Substitutions in a minibinder against a Nonomuraea anti-sigma factor antagonist

The starting design was a helical minibinder of 71 residues, modelled against an anti-sigma factor antagonist from Nonomuraea, possibly just one domain of that protein. Every structure and outcome here came from computational prediction, and none from a laboratory measurement.

Target sequence: MAMLETVPAGRAGPSAPTIVHLSGEIDILTSKALRIQLLDALRSCTNTLIIDLSQVSFCDASGLTILIGIQNRARAMGIVLALTEPRPYMSRLLHITGLNRSFAMAT

Starting binder sequence: MDEKIKKLFKYFKIFKENFKPSDEEDQEIVRILFKVSEEIAKNLESWKNYPENVEKFLESTIEFIEKLFKQ

Computed backbone of the complex, before any changes:
């Protein structure tokens, strides 16, 4: 089950990034709830949304659909979407799909 | 896993020649899903540590494409 945890990076400036932490498996069972939560995070975000993938163990075709859709929405809103700390499986998927080149990768 | 990859390549051929989903996002997703399937097929050794993840991914890809053909 994937879980989302939103932690504002800071309160010091108007451009502080919003960080969401995903965990577990992103699949057909979790993807609808995840999409809603990510859209809500985008609405609260000012400049940058960082998605922390460090606790994500799996992503299937429905999960990729969600990530592509969120990227398209963020771009339309002028928000930079960044992915960070993908595990080896996710990193391989992101490289093949080109999503690592379409998203800003936070270091 | 070979059987699922063969099935996906059959769908890809049909998709390229005949099937045109009206939603451009669906078309983009299908191309990406086939790109992943091709990479797995070309480099099976590099995916040997994730056999269950790969099987689940390929099955979900088949299900997604089958839903598009039924629309």
């Amino acid at each position: 089950m994937a879980m989302l945890e939103t932690v504002p990076a800071g309160r010091a400036g108007p451009s502080a990034p919003t960080i969401v932490h995903l965990s577990g498996e992103i699949d057909i069972l979790t993807s609808k709830a995840l999409r809603i939560q990510l859209l809500d995070a985008l609405r609260s975000c000012t400049n940058t949304l960082i998605i922390d993938l460090s606790q994500v163990s799996f992503c299937d075709a429905s999960g990729l659909t969600i990530l592509i859709g969120i990227q398209n929405r963020a771009r339309a809103m002028g928000i930079v979407l960044a992915l960070t700390e993908p595990r080896p499986y996710m990193s391989r998927l992101l490289h093949i799909t080109g999503l690592n080149r379409s998203f800003a990768m936070a270091t | 896993m070979d059987e699922k990859i063969k099935k996906l390549f059959k769908y890809f051929k049909i998709f390229k020649e005949n099937f045109k989903p009206s939603d451009e996002e669906d078309q983009e997703i299908v191309r990406i899903l086939f790109k992943v399937s091709e990479e797995i097929a070309k480099n099976l050794e590099s995916w040997k540590n994730y056999p269950e993840n790969v099987e689940k991914f390929l099955e979900s890809t088949i299900e997604f494409i089958e839903k598009l053909f039924k629309q």

The binder met the target with its second and third helices and the loop between them. On helix 2, Ile29, Ile32, Leu33, Lys35, Val36 and Glu39 covered a largely nonpolar patch formed by the target's Ala61, Thr65, Ile68, Leu93, Ile96 and Thr97. The loop placed Ser46, Trp47 and Tyr50 around the target's Pro88, Tyr89 and Arg92. On helix 3, Asn53, Lys56, Phe57 and Ser60 ran alongside the target's Ser57 to Ala61, also reaching its Glu25, Leu64, Tyr89 and Leu93.

Each substitution was made in the binder and compared with the incumbent, the best design up to that point.

Variant 1. When Asn53Trp was put into the binder, predicted affinity fell sharply. Asn53, on helix 3, had donated a hydrogen bond to the backbone of the target's Ser57 while resting against its Phe58 and Tyr89. With tryptophan there, the binder could not be placed reliably. The large indole may have been a poor fit for a site that had held a small polar amide.

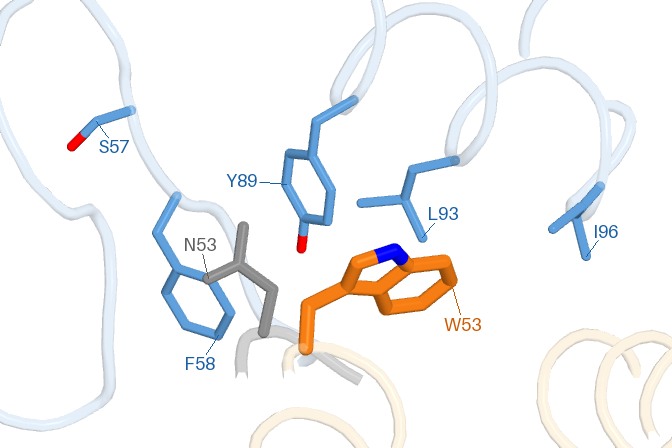
Asn53Trp near the target's Ser57, Phe58 and Tyr89, with the old side chain in gray, the new one in orange and target residues in blue. In every panel, a dashed line is a polar contact in that particular model; the description keeps to bonds found in a majority of the models.

Variant 2. Given Phe57Ile, the binder was predicted to bind much less well. The helix 3 phenylalanine had lain against the target's Asp60, Leu64 and Leu93, and the variant yielded no dependable binding arrangement. Isoleucine kept the hydrophobic character while changing the shape, which suggested that being nonpolar was not enough here.

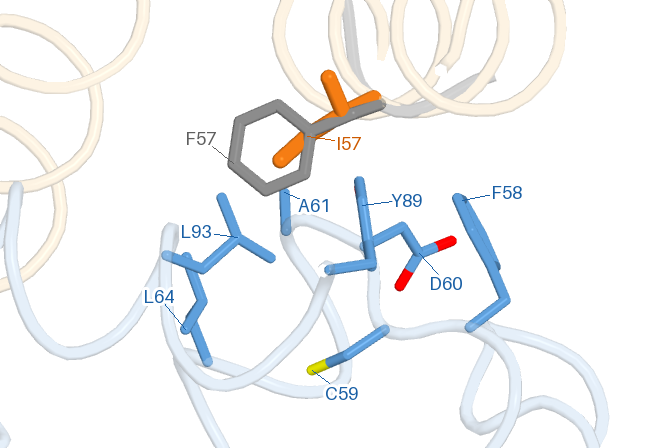
Phe57Ile with the target's Asp60, Leu64, Tyr89 and Leu93.

Variant 3. Introducing Phe57Gln weakened modelled binding greatly. The ring that had touched the target's Leu64 and Leu93 became a flexible chain ending in an amide, and the docking again became uncertain. Leucines offer an amide no hydrogen-bonding partner, which may have contributed, although there were no trustworthy new contacts to inspect.

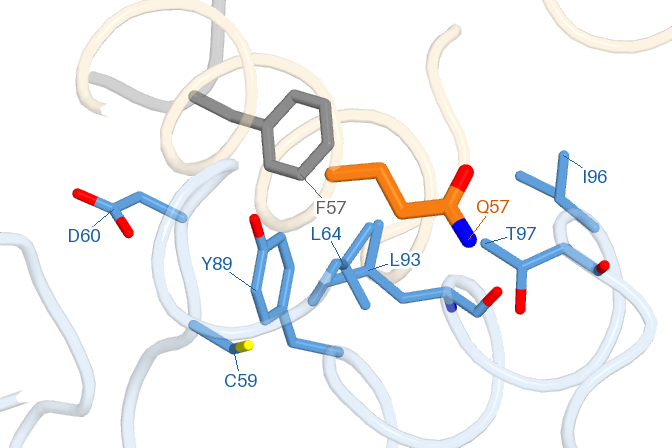
Phe57Gln, laid onto the earlier design's pose, with the target's Asp60, Leu64, Tyr89 and Leu93.

Variant 4. The Asn53Val variant was a far worse predicted binder than the incumbent and had no well-defined position on the target. Valine is close to asparagine in size, so bulk alone could not account for both this result and the tryptophan one. Both replacements removed the amide beside the target's Ser57, pointing to a preference for a small polar group.

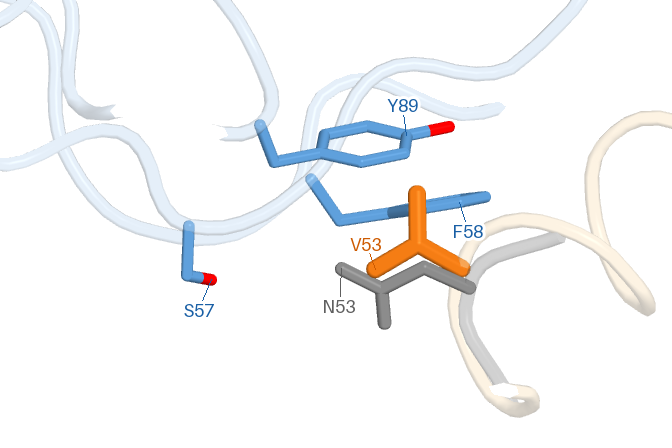
Asn53Val, laid onto the earlier design's pose, with the target's Ser57, Phe58 and Tyr89.

Variant 5. Leu33Lys was expected to weaken binding severely. Leu33, on helix 2, had covered the target's Ala61, and with lysine the model settled on no convincing complex. An alanine methyl cannot compensate a charge, so the likely cost was pulling an ammonium group away from water into a nonpolar contact.

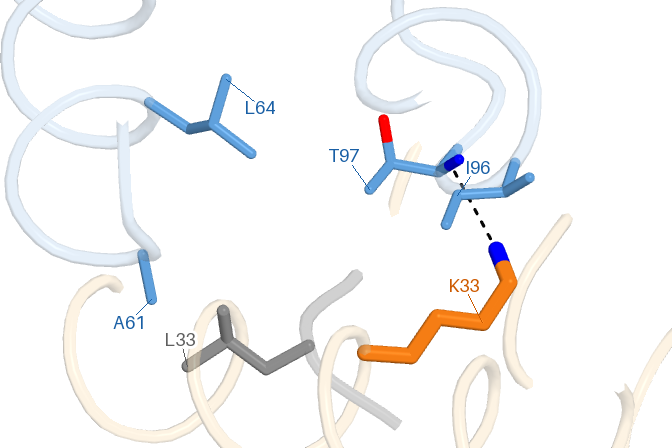
Leu33Lys with the target's Ala61, Leu64, Ile96 and Thr97.

Variant 6. With Phe57Thr in the binder, predicted affinity held about level. Threonine gave up the ring's contacts with the target's Asp60, Leu64 and Leu93 and hydrogen-bonded to its Tyr89 instead. The binder's Trp47 now reached target Leu93, its Ile32 reached target Leu99, and its Ser46 added a hydrogen bond to target Arg92, while its Lys35 lost one to the backbone of target Ile96. These gains plausibly offset the missing ring, in a way that isoleucine and glutamine apparently could not. The starting design remained the incumbent.

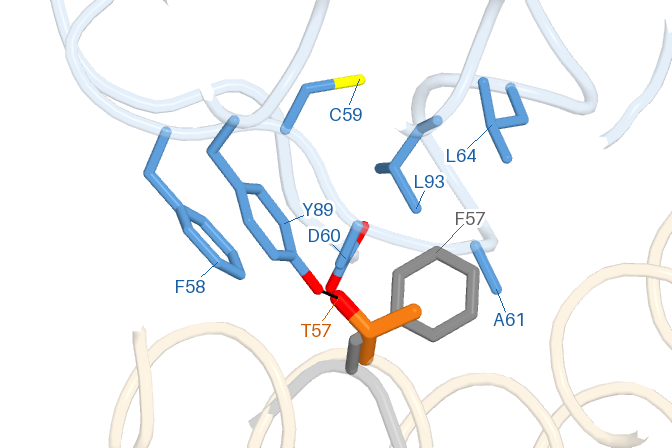
Phe57Thr with the target's Asp60, Leu64, Tyr89 and Leu93.

Variant 7. Given Lys56Arg, the binder was predicted to bind far better. Lys56, on helix 3, had formed a salt bridge with the target's Glu25 and leaned on its Phe58. Arginine kept both interactions and also paired with the target's Asp27. Its broad guanidinium group can donate hydrogen bonds in several directions, which probably let it span the neighbouring carboxylates. This variant became the incumbent.

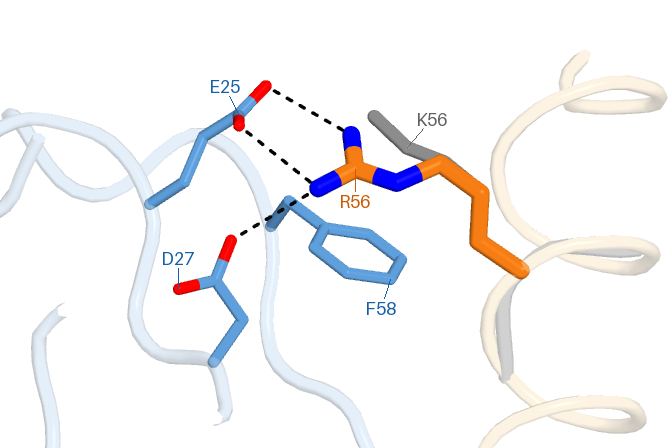
Lys56Arg with the target's Glu25, Asp27 and Phe58.

Variant 8. Introducing Asn53Phe weakened computed binding greatly, and no reliable complex emerged. In the new incumbent, Asn53 still touched the target's Phe58 and Tyr89 but no longer showed the hydrogen bond to its Ser57. That bond was therefore unlikely to be the whole reason the position resisted change. Asparagine's compact shape and polarity together seemed to suit the site, despite its aromatic neighbours.

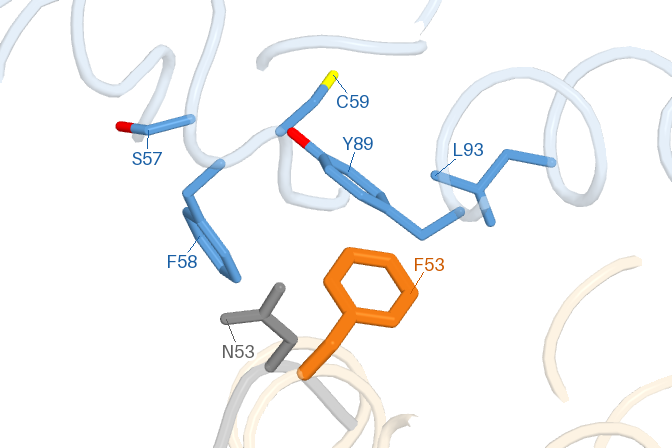
Asn53Phe with the target's Ser57, Phe58 and Tyr89.

Variant 9. The Ile29His variant was a much worse predicted binder than the incumbent. Ile29, on helix 2, had sat against the target's Thr65 and Ile68. Histidine kept Thr65, left Ile68, and touched the target's Ala61 and Ser62, hydrogen-bonding to the Ser62 backbone. The binder's Tyr50 and Phe57 picked up target Pro88 and Ala61, respectively, but its Ile32 lost target Thr97, and its Ser60 traded a hydrogen bond to the Ala61 backbone for one to target Asp60. The new contacts apparently did not repay the disturbed packing along helix 2.

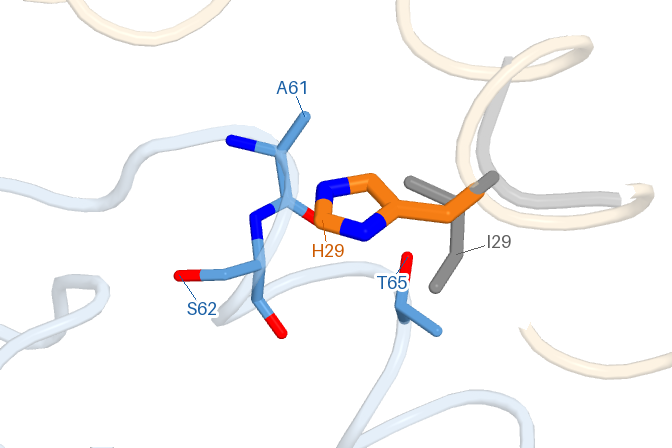
Ile29His, with the old binder laid onto the new pose, beside the target's Ala61, Ser62 and Thr65.

Variant 10. Ser46Glu was expected to weaken binding substantially. The backbone of Ser46, in the binder's loop, had hydrogen-bonded to the target's Arg92. Glutamate might have seemed a natural partner for arginine, but it only grazed that residue, formed no salt bridge and lost the backbone bond. The small serine may have helped the loop hold the shape that this bond required.

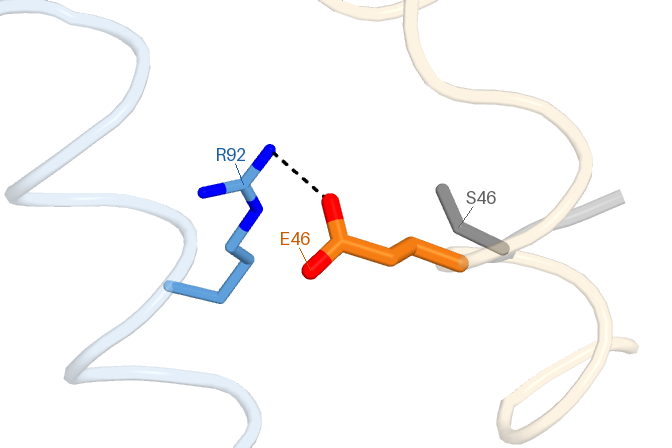
Ser46Glu with the target's Arg92.

Variant 11. When Val36Gln was put into the binder, predicted affinity dropped steeply and the placement on the target became doubtful. Val36, on helix 2, had nestled against the target's Leu93 and Ile96. Glutamine is both longer and polar, so it probably fitted poorly against these aliphatic side chains.

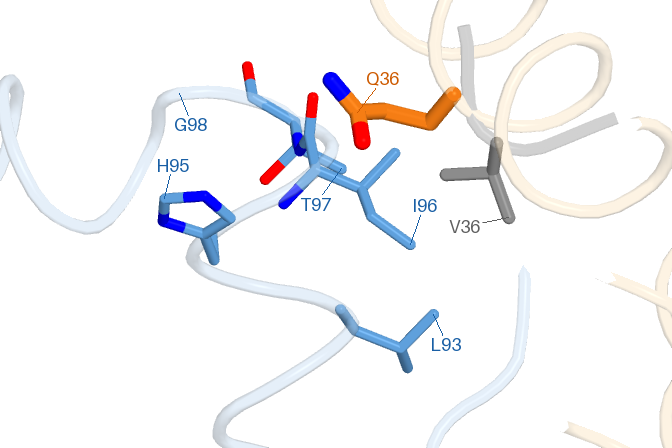
Val36Gln, laid onto the earlier design's pose, with the target's Leu93, Ile96 and Thr97.

Variant 12. Given Glu25His, the binder was predicted to bind about as well as before. The binder's own Glu25, on helix 2, had hydrogen-bonded to the target's Asn72, whereas histidine rested against the target's Ile68. One peripheral contact seemed to have been exchanged for another of similar worth, and the incumbent was kept.

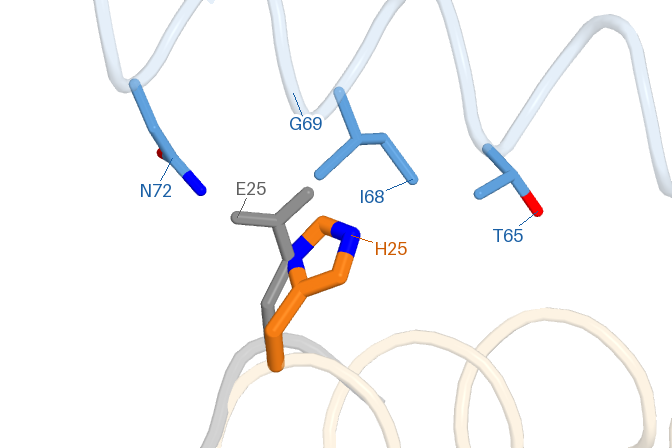
The binder's Glu25His with the target's Ile68 and Asn72.

Variant 13. Introducing Tyr50Phe weakened modelled binding greatly. Tyr50, in the loop, had lain against the target's Tyr89. In the variant the binder shifted on the target, and Phe50 ended up against the target's Asn72 and Ala76, with its backbone hydrogen-bonded to Asn72. Only a hydroxyl had been removed, and it had shown no hydrogen bond to the target, so the contacts did not explain the move.

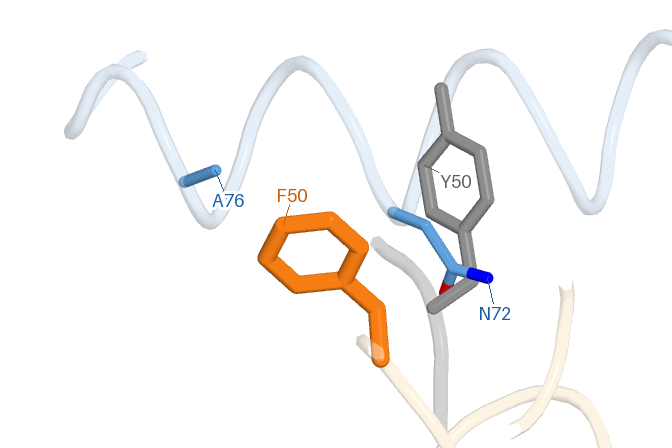
Tyr50Phe, with the old binder laid onto the new pose, beside the target's Asn72 and Ala76.

Variant 14. The Arg56Tyr variant was a far worse predicted binder than the incumbent, with no credible docked arrangement. Tyrosine could in principle pack on the target's Phe58, but it could not replace arginine's salt bridges to the target's Glu25 and Asp27. Together with the lysine comparison, this suggested that the site needed positive charge and rewarded a group that spread it widely.

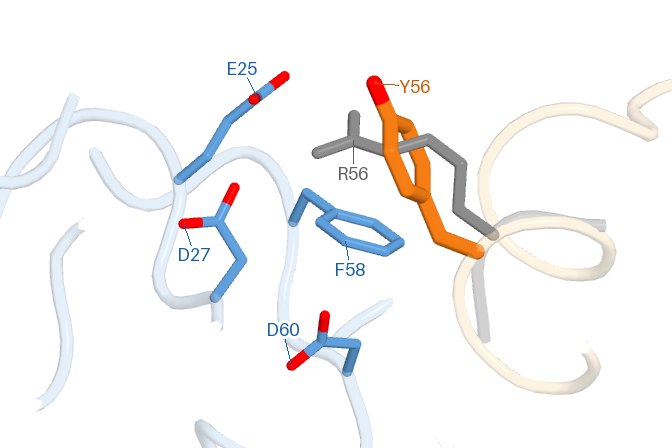
Arg56Tyr, laid onto the earlier design's pose, with the target's Glu25, Asp27 and Phe58.

Variant 15. Pro21Ile was expected to improve binding. The position lay in the loop before helix 2, and neither proline nor isoleucine made lasting contact with the target, so the contacts offered no explanation. Freeing the backbone from proline's ring may have changed how the binder's helices settled. The substitution was carried forward alongside Lys56Arg.

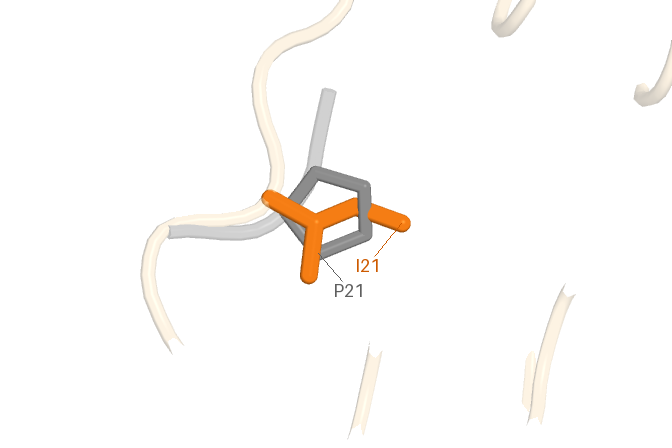
Pro21Ile, with no target residue close enough to be drawn.

Variant 16. When Phe15Ile was put into the binder, predicted affinity rose. This helix 1 position had no persistent target contact before or after. On helix 2, however, Lys35 gained packing against the target's Thr97, and Glu39 formed a salt bridge with the target's Arg92. A smaller side chain within the binder may have let helix 2 seat itself differently. This variant became the incumbent.

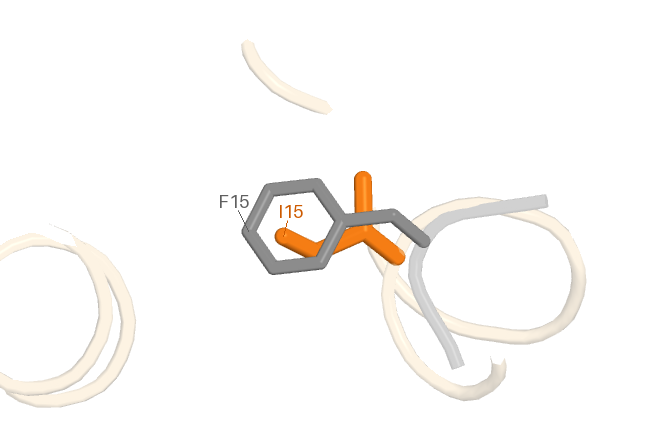
Phe15Ile, with no target residue close enough to be drawn.

Variant 17. Given Glu28Leu, the binder was predicted to bind much less well. Glu28, on helix 2, had lain along the target's Ile68 and hydrogen-bonded to its Asn72. Leucine lost that bond and only brushed Ile68. The binder's Lys35 also came away from target Thr97, although its Ser60 gained a hydrogen bond to target Asp60. Glutamate seemed to suit this mixed edge by offering both a nonpolar stem and a polar tip.

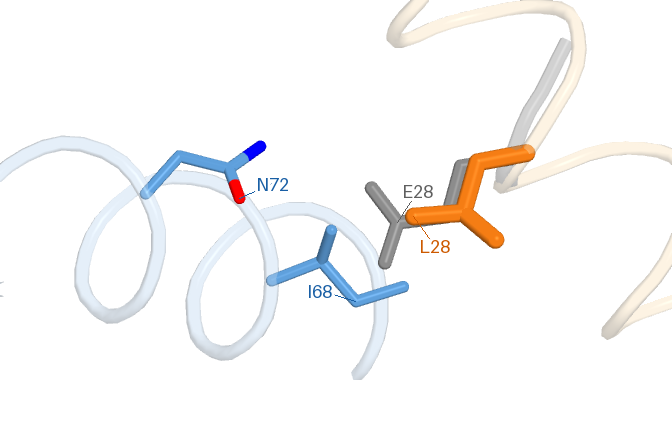
Glu28Leu with the target's Ile68 and Asn72.

Variant 18. Introducing Lys35Tyr weakened computed binding considerably. Lys35, on helix 2, had packed against the target's Thr97, while tyrosine made only glancing contact with that residue and the adjacent Ile96. A flexible lysine could probably follow this surface more closely than a rigid ring could.

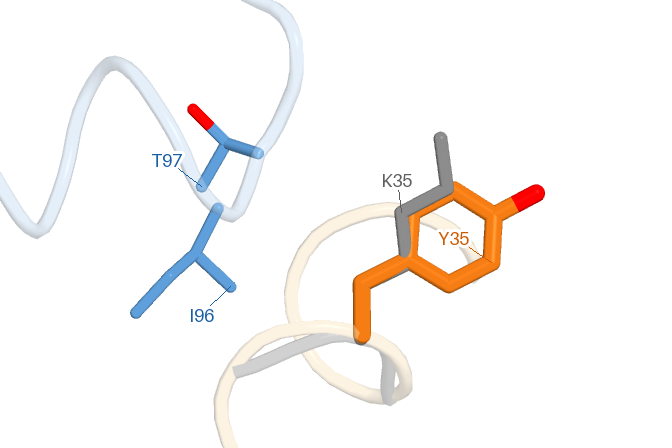
Lys35Tyr with the target's Ile96 and Thr97.

The best design overall was variant 16, carrying Phe15Ile + Pro21Ile + Lys56Arg. It was predicted to bind far better than the starting design, and its interface was modelled with confidence.

Final binder sequence: MDEKIKKLFKYFKIIKENFKISDEEDQEIVRILFKVSEEIAKNLESWKNYPENVERFLESTIEFIEKLFKQ

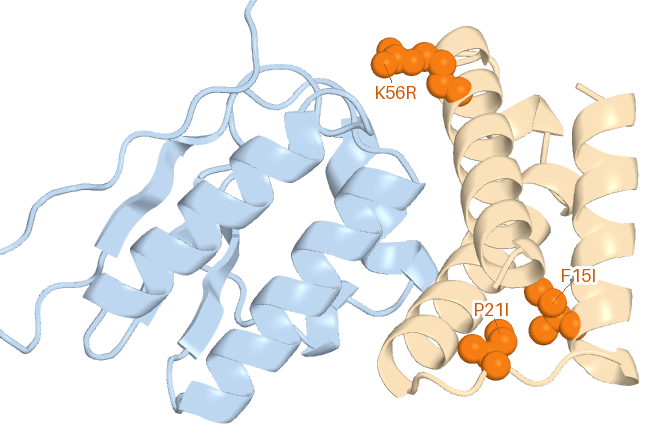
The whole final complex, with the target in pale blue, the binder in pale orange and the side chains that differ from the start as orange spheres.

For this target, the predictions favored arginine at binder position 56, spanning the target's Glu25 and Asp27 and resting on its Phe58. They favored aliphatic side chains at binder positions 29, 33 and 36, which with Ile32 covered the target's Ala61, Thr65, Ile68, Leu93, Thr97 and Leu99. The polar or charged replacements tried at those three positions all fared badly. Around the target's Tyr89 and Arg92, they favored keeping the binder's small Ser46, its Tyr50 with the hydroxyl intact, and its compact, polar Asn53. The binder's Trp47, Glu39 and Ser60 also carried contacts but were never varied. Binder position 57 accepted phenylalanine or threonine, but not isoleucine or glutamine.

At the binder's rim, the predictions favored Glu28 and a flexible Lys35, while position 25 tolerated glutamate or histidine. They argued against placing a hydrophobic or aromatic group at 28, 35, 53 or 56, and against adding an acid at 46 merely because an arginine was near. Away from the interface they favored isoleucine at binder positions 15 and 21, which suggested that residues supporting the binding face could matter as well as those touching the target.